# Reshaping a helical minibinder for a citrus S-protein homolog

The target is an S-protein homolog from Citrus, possibly a single domain of the full protein. The site combines short stretches of strand with neighboring loops.

Target sequence: MCSGLRFKTHEVKECIRNDIGFGIDLTVHCRSDDDDLGVHDILYGGVYSFSFKPNIFGATHFYCSFSWQNAEKSFDIYKDERDYSRCEDCSWRVTEHYLCVSATDSLASPETCYDWNGKFYL

Starting binder, a 72-residue minibinder: QALQQALRQLEQQSRQHNQRSRQRLRQRFKGKEKSPKYRAFKAQVEDAERYNRRRVERARAELRYRQRRQQQ

Computed backbone of the complex, before any changes:
């Protein structure tokens, strides 16, 4: 699904996996200036994905809200200054405390992790 | 020994989650198996099953690797 080969595209695919915890559903709502992608419920271990082409002015921005149980958080799942040329298939793993992105949907692959404030998480 | 116990717990939690997810699919969508909502939820159940399987397989591989290094 999120770890397939892709050729000859400028399209970015964002994949969001719920890694909060067993039995905990994750609700995600992503929006840009141009699009409202709607509300999606993701069960633990499940994935929600969407695709877009970054605009030619370099101002593409997807802002997402995340909620589970009594928690509500937000995070920029894509913004050009951070994510330009990172990956064509960007796999995010969402946990209670941090979000990690990699170019594959593999548990063994290197990840870059951020806390919910957008700071590097180590 | 702690790694073996953690692996058994992960295997049990994964089986229980997969079973509960399939039960939710059957109960919530009985008679509605052609609806878009059914197909979307079923796809998530299948994604979760694959994810849990990979987690278990990785944990098993890590245990085997550590056991071989201890024997050498």
């Amino acid at each position: 699904m999120c770890s397939g080969l892709r050729f000859k595209t400028h399209e970015v695919k964002e994949c969001i996996r719920n890694d909060i915890g067993f039995g905990i559903d994750l609700t995600v709502h992503c929006r840009s200036d141009d699009d409202d992608l709607g509300v999606h419920d993701i069960l633990y271990g499940g994935v929600y994905s969407f695709s877009f082409k970054p605009n030619i002015f370099g101002a593409t921005h997807f802002y997402c809200s995340f909620s589970w149980q009594n928690a509500e958080k937000s995070f920029d799942i894509y913004k050009d200054e951070r994510d330009y040329s990172r990956c064509e298939d960007c796999s995010w793993r969402v946990t209670e405390h941090y979000l990690c992105v990699s170019a594959t949907d593999s548990l063994a692959s290197p990840e870059t992790c951020y806390d919910w404030n957008g700071k590097f998480y180590l | 020994q702690a790694l073996q116990q953690a692996l058994r717990q992960l295997e049990q939690q994964s089986r229980q989650h997969n079973q509960r997810s399939r039960q939710r699919l059957r109960q919530r969508f009985k008679g509605k198996e052609k609806s878009p909502k059914y197909r979307a939820f079923k796809a998530q159940v299948e994604d979760a099953e694959r994810y849990n399987r990979r987690r278990v397989e990785r944990a098993r591989a890590e245990l085997r690797y550590r056991q071989r290094r201890q024997q050498q």

The site's strands supply R17, N18, D41, I42 and G45 to V47, and its loops supply D19, F22, G23, D25, L43, Y44, L107 and A108. The binder meets them with two helices. All structures here are models of the complex, and all binding outcomes are predictions drawn from them, not measurements.

Each step is compared with the working design, the best so far. Swaps are always in the binder, and target residues are identified as such.

## Q44P/V45I/Y51Q/R58Q

How does the starting design respond to Q44P/V45I/Y51Q/R58Q in helix 2?

The result is a large predicted loss, with no reliable placement on the target. Q44 normally hydrogen-bonds to the backbone of target D41 and L43, Y51 lies against target R17, D19, G45 and L107, and R58 also holds target L107. Proline cannot donate those bonds and may disrupt the helix, while glutamine lacks tyrosine's broad ring. No swap can be blamed individually.

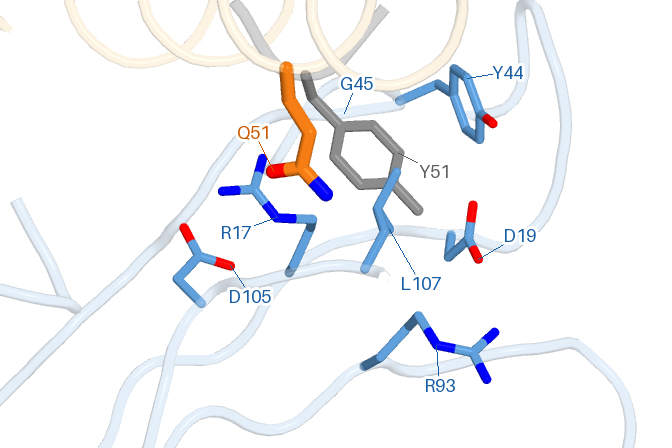
Y51Q near target R17, D19, G45 and L107, with the old side chain gray, the new one orange and target residues blue. Here and below, any dashes link polar atoms that lie close in one sampled model; some don't hold up in repeat predictions, and the text doesn't count them.

## Q44L/D47Y

What follows from Q44L/D47Y, both in helix 2?

The predicted effect is strongly negative, and the pose becomes uncertain. Leucine cannot make Q44's hydrogen bonds to the target backbone. D47 only grazes the target around G45 to V47, where a tyrosine may be too bulky.

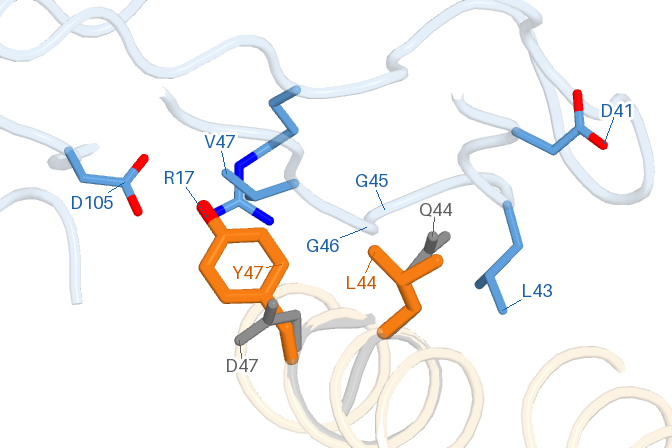
Q44L/D47Y beside target D41, L43 and G45 to V47.

## D47Q

What does D47Q do alone?

It is predicted to be tolerated without advantage, so the working design stands. The longer, neutral side chain rests on target V47 and hydrogen-bonds to its backbone. Meanwhile, binder A48 loses its backbone hydrogen bond to target G45, which may cancel the benefit.

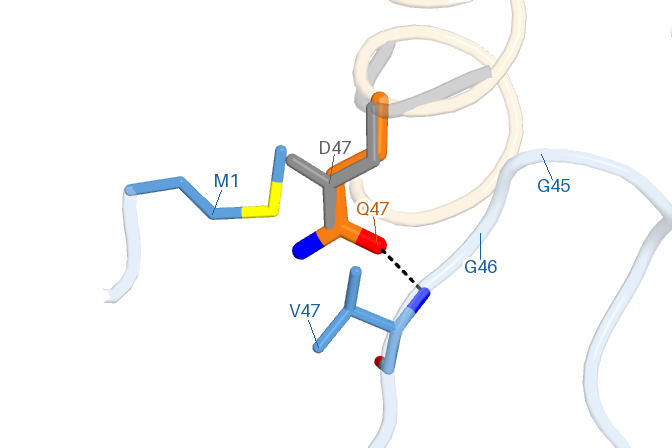
D47Q beside target G45, G46 and V47.

## H17Q/D47Q

What if H17Q, in helix 1, accompanies D47Q?

The pair is predicted to be severely damaging and has no dependable pose. Since D47Q alone is neutral, suspicion falls on H17Q. The histidine fits against target F22 and Y44 and bonds to the latter's backbone, an arrangement a flexible glutamine may not reproduce.

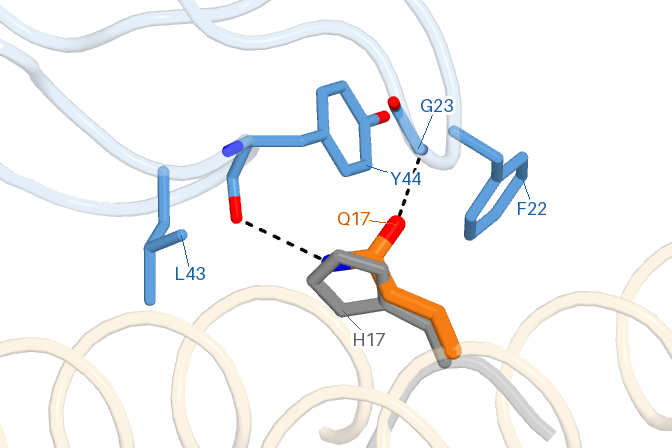
H17Q near target F22, G23 and Y44.

## S21N/R50Q/Y51F/R54H

How does S21N/R50Q/Y51F/R54H fare, spread over both helices?

It brings a predicted gain and becomes the working design. F51 gives up tyrosine's hydrogen bond to target D19, but its ring lies against target R17, D19, Y44 and G45. H54 stays on target L107, losing a salt bridge to target D105 but also an unfavorable approach to the positive target R17. Relief of that repulsion may help, though no swap is isolated. Positions 21 and 50 have little or no contact.

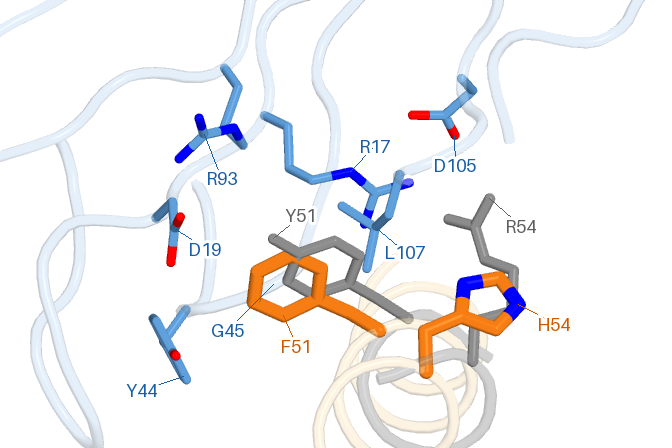
Y51F/R54H among target R17, D19, Y44, D105 and L107.

## R20L/Q44N

What comes of R20L/Q44N, one swap in each helix?

A predicted loss follows. The shorter N44 still bonds to the backbone of target L43, but trades target D41 for V47. L20 loses arginine's faint touch on target G23, and binder H17 no longer bonds to target Y44. Either swap could be responsible.

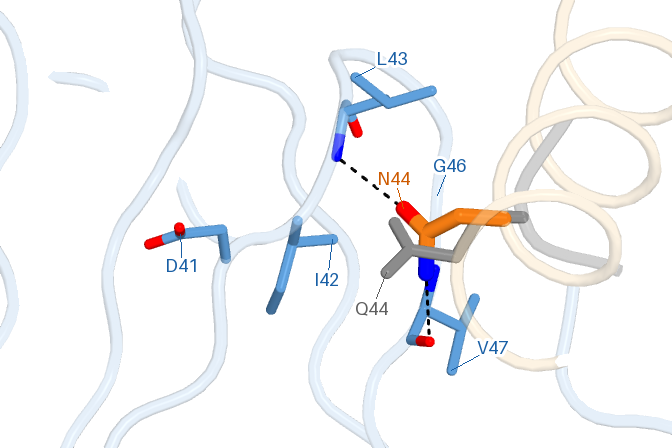
Q44N beside target D41, I42, L43 and V47.

## D47E/A48E/F51K/H54Y

What is the effect of D47E/A48E/F51K/H54Y along helix 2?

The combination is predicted to be highly damaging, and the model finds no convincing complex. A48 sits against target G45, probably with little room for glutamate. Lysine at 51 replaces a packed ring with a positive charge near target R17. Both are plausible causes.

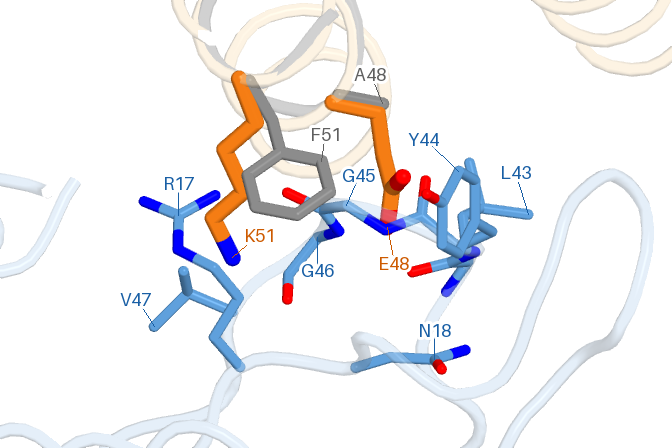
A48E/F51K near target R17, Y44 and G45.

## F51K/H54F

How does F51K/H54F compare with the working design?

The predicted loss is large, with the binder's position unresolved. Phenylalanine at 54 should chemically suit its neighbor, target L107. The likelier problem is F51K, shared with the previous step, which removes the ring spanning target R17, D19, Y44 and G45.

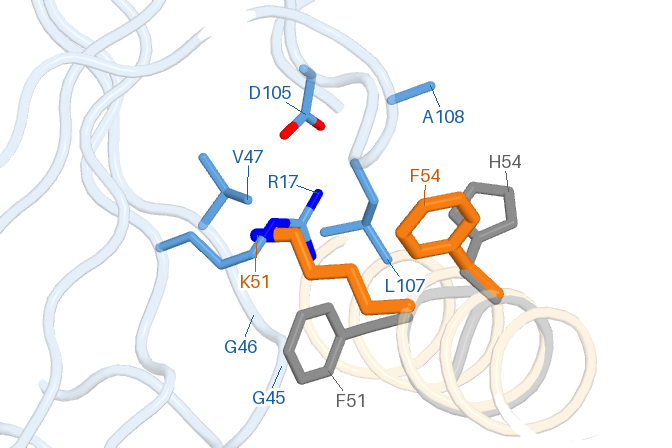
F51K/H54F near target R17, G45, L107 and A108.

## H17I/R24N/Q44N/N52M

What happens with H17I/R24N/Q44N/N52M, across both helices?

The set is predicted to be tolerated, with no net change, and is not kept. R24's salt bridge to target D25 disappears, and N44 retains the backbone bond to target D41 but not L43. I17 touches target F22 and G23, while M52 settles against target F22 and Y44. The added nonpolar packing may offset the lost polar contacts.

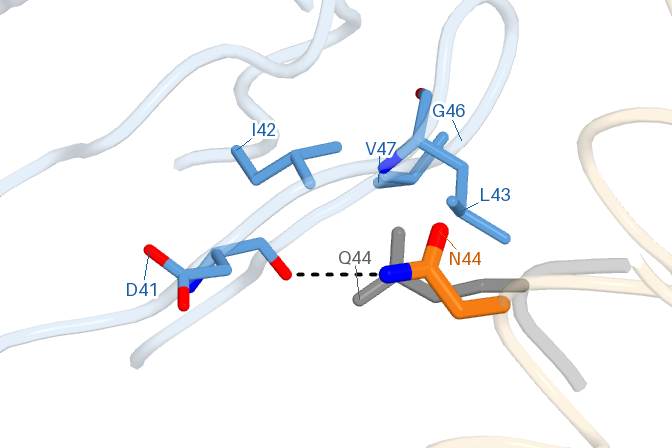
Q44N beside target D41, I42 and L43.

## Q13M/R20Q/F41H/D47N

Where does Q13M/R20Q/F41H/D47N leave the design?

Its predicted effect is sharply negative, and no pose can be trusted. Q13 normally rests on target F22 and F41 on target L43, whereas R20 and D47 are marginal contacts. The more polar histidine may cover the leucine poorly, but the causes cannot be separated.

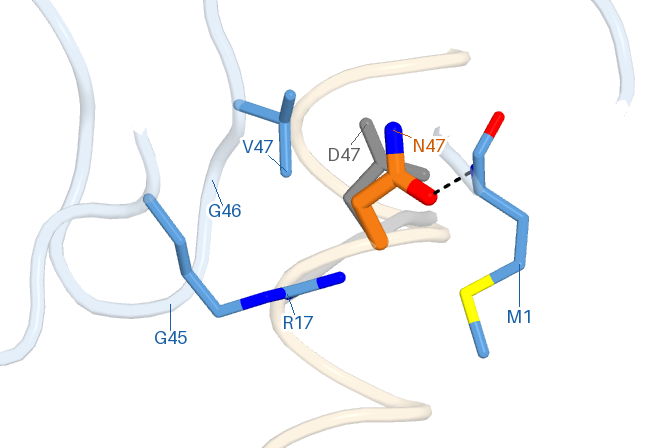
D47N near target R17 and G45 to V47.

## H17F

What does a phenylalanine at position 17 do, with nothing else changed?

H17F causes a large predicted loss and leaves the binding mode uncertain. An aromatic ring might seem ideal beside target F22 and Y44, but this one is larger than histidine and cannot hydrogen-bond. Since isoleucine is tolerated in company with other swaps, shape may matter more than the missing bond.

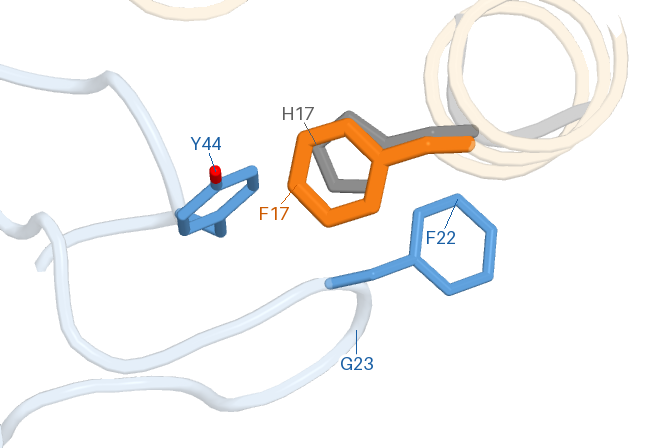
H17F near target F22, G23 and Y44.

## V45I

How does the conservative swap V45I in helix 2 fare?

It is predicted to be damaging. Both valine and isoleucine only brush target L43, so the contacts do not explain the loss.

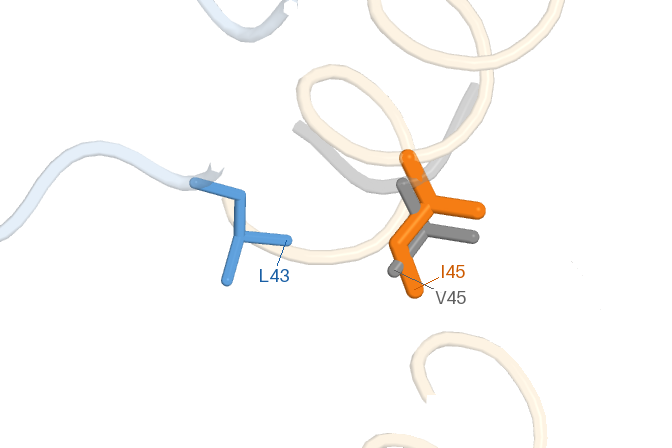
V45I beside target L43.

## D47Q/R55V

What results from D47Q/R55V in helix 2?

The predicted effect is positive, and both swaps enter the working design. Q47 again lies on target V47 and bonds to its backbone, a natural role for an amide beside a strand. V55 gives up arginine's hydrogen bond to target Y44, while binder S14 comes against target F22. D47Q was neutral on an earlier background, so the credit cannot be assigned to either swap.

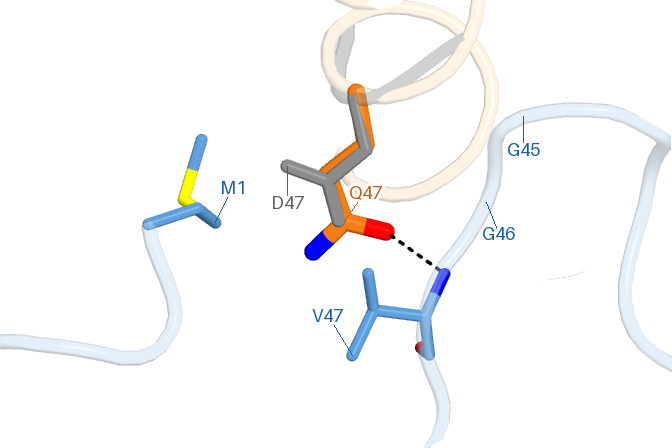
D47Q next to target G45, G46 and V47.

## H17N/R26Q/F51Q/H54R

What is expected of H17N/R26Q/F51Q/H54R, in both helices?

The outcome is a large predicted loss, without a well-defined complex. Glutamine removes the ring at 51, which now also reaches target L107, and arginine at 54 may restore the repulsion with target R17. R26 has no steady contact, and the effect of H17N beside target F22 cannot be read from this mixture.

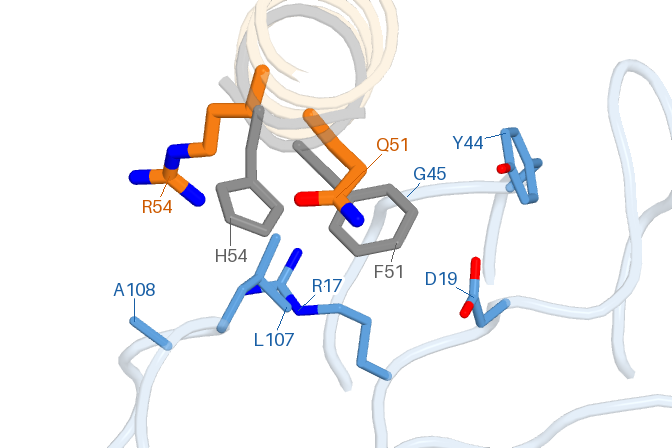
F51Q/H54R near target R17, D19, Y44 and L107.

## H54F

What does H54F do by itself?

It is predicted to be tolerated, with no clear change, and the working design keeps histidine. Either ring rests on target L107. This supports the inference that lysine is the harmful half of F51K/H54F.

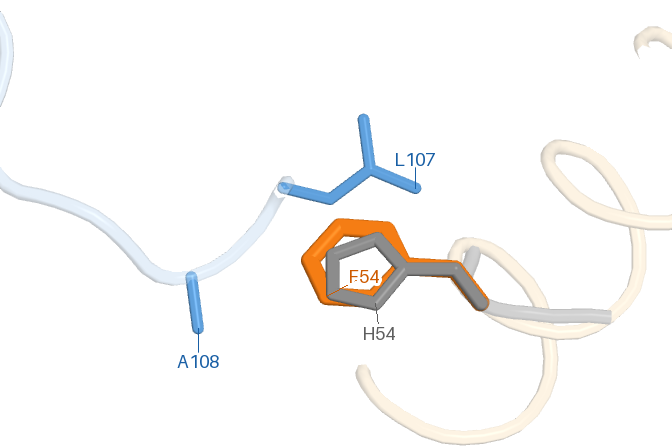
H54F beside target L107 and A108.

## H17N/H54F

What if H17N joins H54F?

This pair is predicted to be advantageous and is carried forward. Because H54F alone is neutral, H17N makes the difference, at least alongside F54. Asparagine keeps the packing on target F22 and the bond to the backbone of target G23 that histidine makes in the working design, while releasing target Y44. A compact amide may fit this loop more easily than the longer glutamine or bulkier phenylalanine.

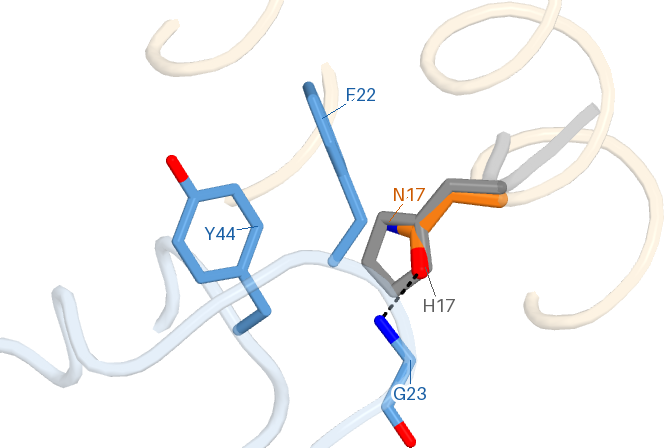
H17N beside target F22, G23 and Y44.

## A48E/F51L

How does the design take A48E/F51L in helix 2?

A large predicted loss results, and the binder has no reliable placement. Leucine is nonpolar but lacks the flat face that F51 spreads from target R17 to Y44. Glutamate may again crowd target G45, so leucine is not judged alone.

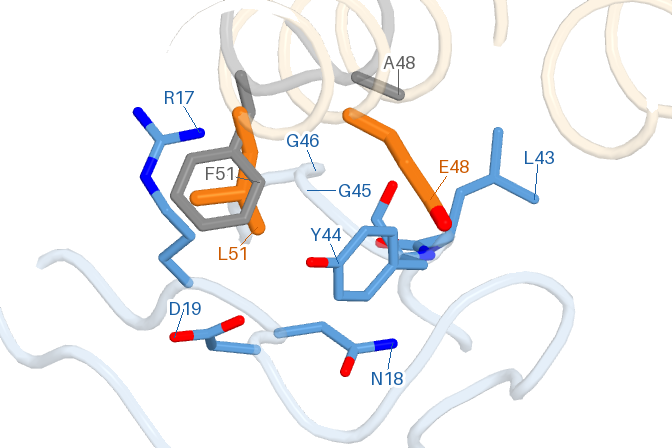
A48E/F51L near target R17, D19, Y44 and G45.

## F51M/F54K

What follows from F51M/F54K in the same helix?

These swaps are predicted to be very damaging, leaving the pose in doubt. Both rings that touch target L107 give way to flexible chains. Methionine may cover the patch around target G45 less well, and lysine may bring positive charge back toward target R17.

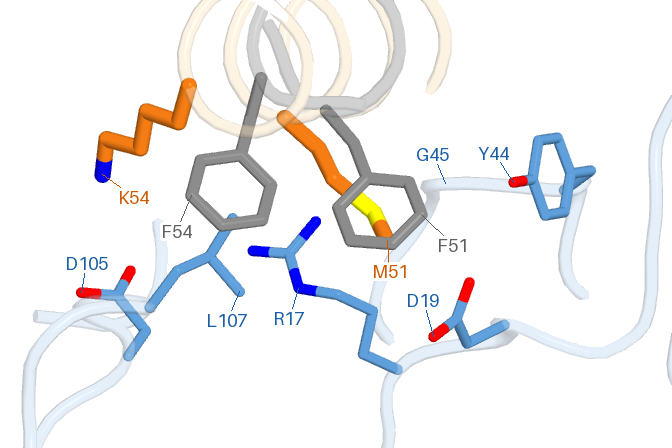
F51M/F54K near target R17, G45, D105 and L107.

## V55N

What does V55N do in helix 2?

It yields a predicted gain and joins the working design. Asparagine, like valine, only skims target Y44. Elsewhere, binder F54 extends its packing to target A108, and binder S14 leaves target F22. A small shift in the binder's seating may be responsible, since position 55's own contacts do not explain the gain.

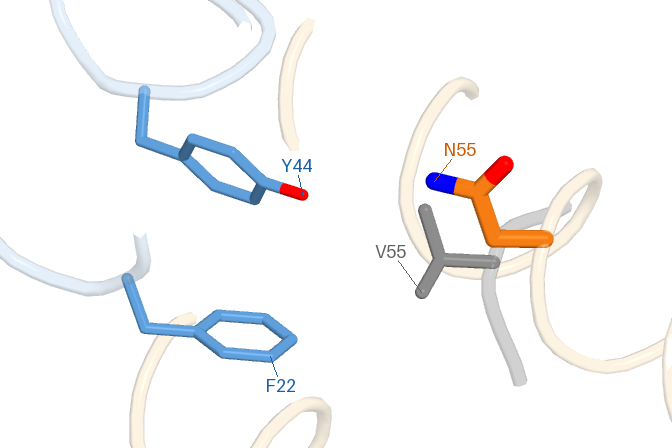
V55N near target F22 and Y44.

## The resulting design

The best design overall carries H17N/S21N/D47Q/R50Q/Y51F/R54F/R55N. It shows a large predicted gain over the start, and its interface is modeled with confidence.

Final sequence: QALQQALRQLEQQSRQNNQRNRQRLRQRFKGKEKSPKYRAFKAQVEQAEQFNRFNVERARAELRYRQRRQQQ

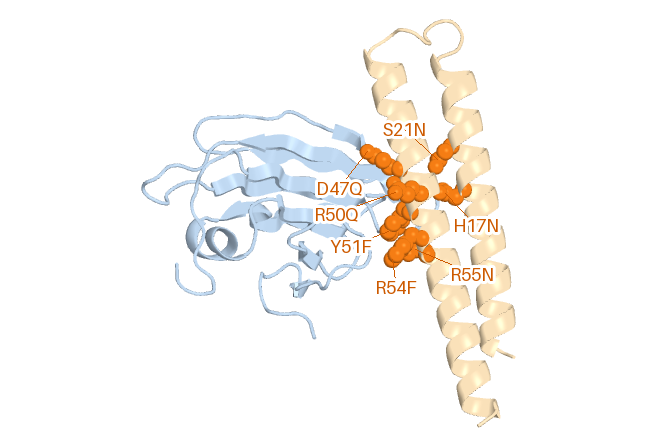
The whole final complex, with the target pale blue, the binder pale orange and side chains that differ from the start as orange spheres.

## What this target wants from a binder

In helix 2, the predictions favor an aromatic ring at 51, covering target R17, D19, Y44, G45 and L107. Every variant without one is predicted to be much worse, though each carries other swaps too. Position 54 suits an uncharged ring against target L107, and position 48 appears to need a small side chain against target G45.

Glutamines at 44 and 47 supply hydrogen bonds to the target's backbone, at D41 and L43 and at V47 respectively. Binder F41 covers target L43. Valine is preferred to isoleucine at 45, and asparagine to valine at 55, for reasons the direct contacts do not reveal.

In helix 1, L10, Q13 and N17 gather around target F22, with compact asparagine the favored choice at 17. R24 pairs with target D25, although a variant lacking that salt bridge is predicted to be tolerated.

The predictions argue against phenylalanine, and probably glutamine, at 17. Less certainly, because these swaps come only in combinations, they discourage proline or leucine at 44, tyrosine at 47, glutamate at 48, and positive charge at 51 or 54 near target R17.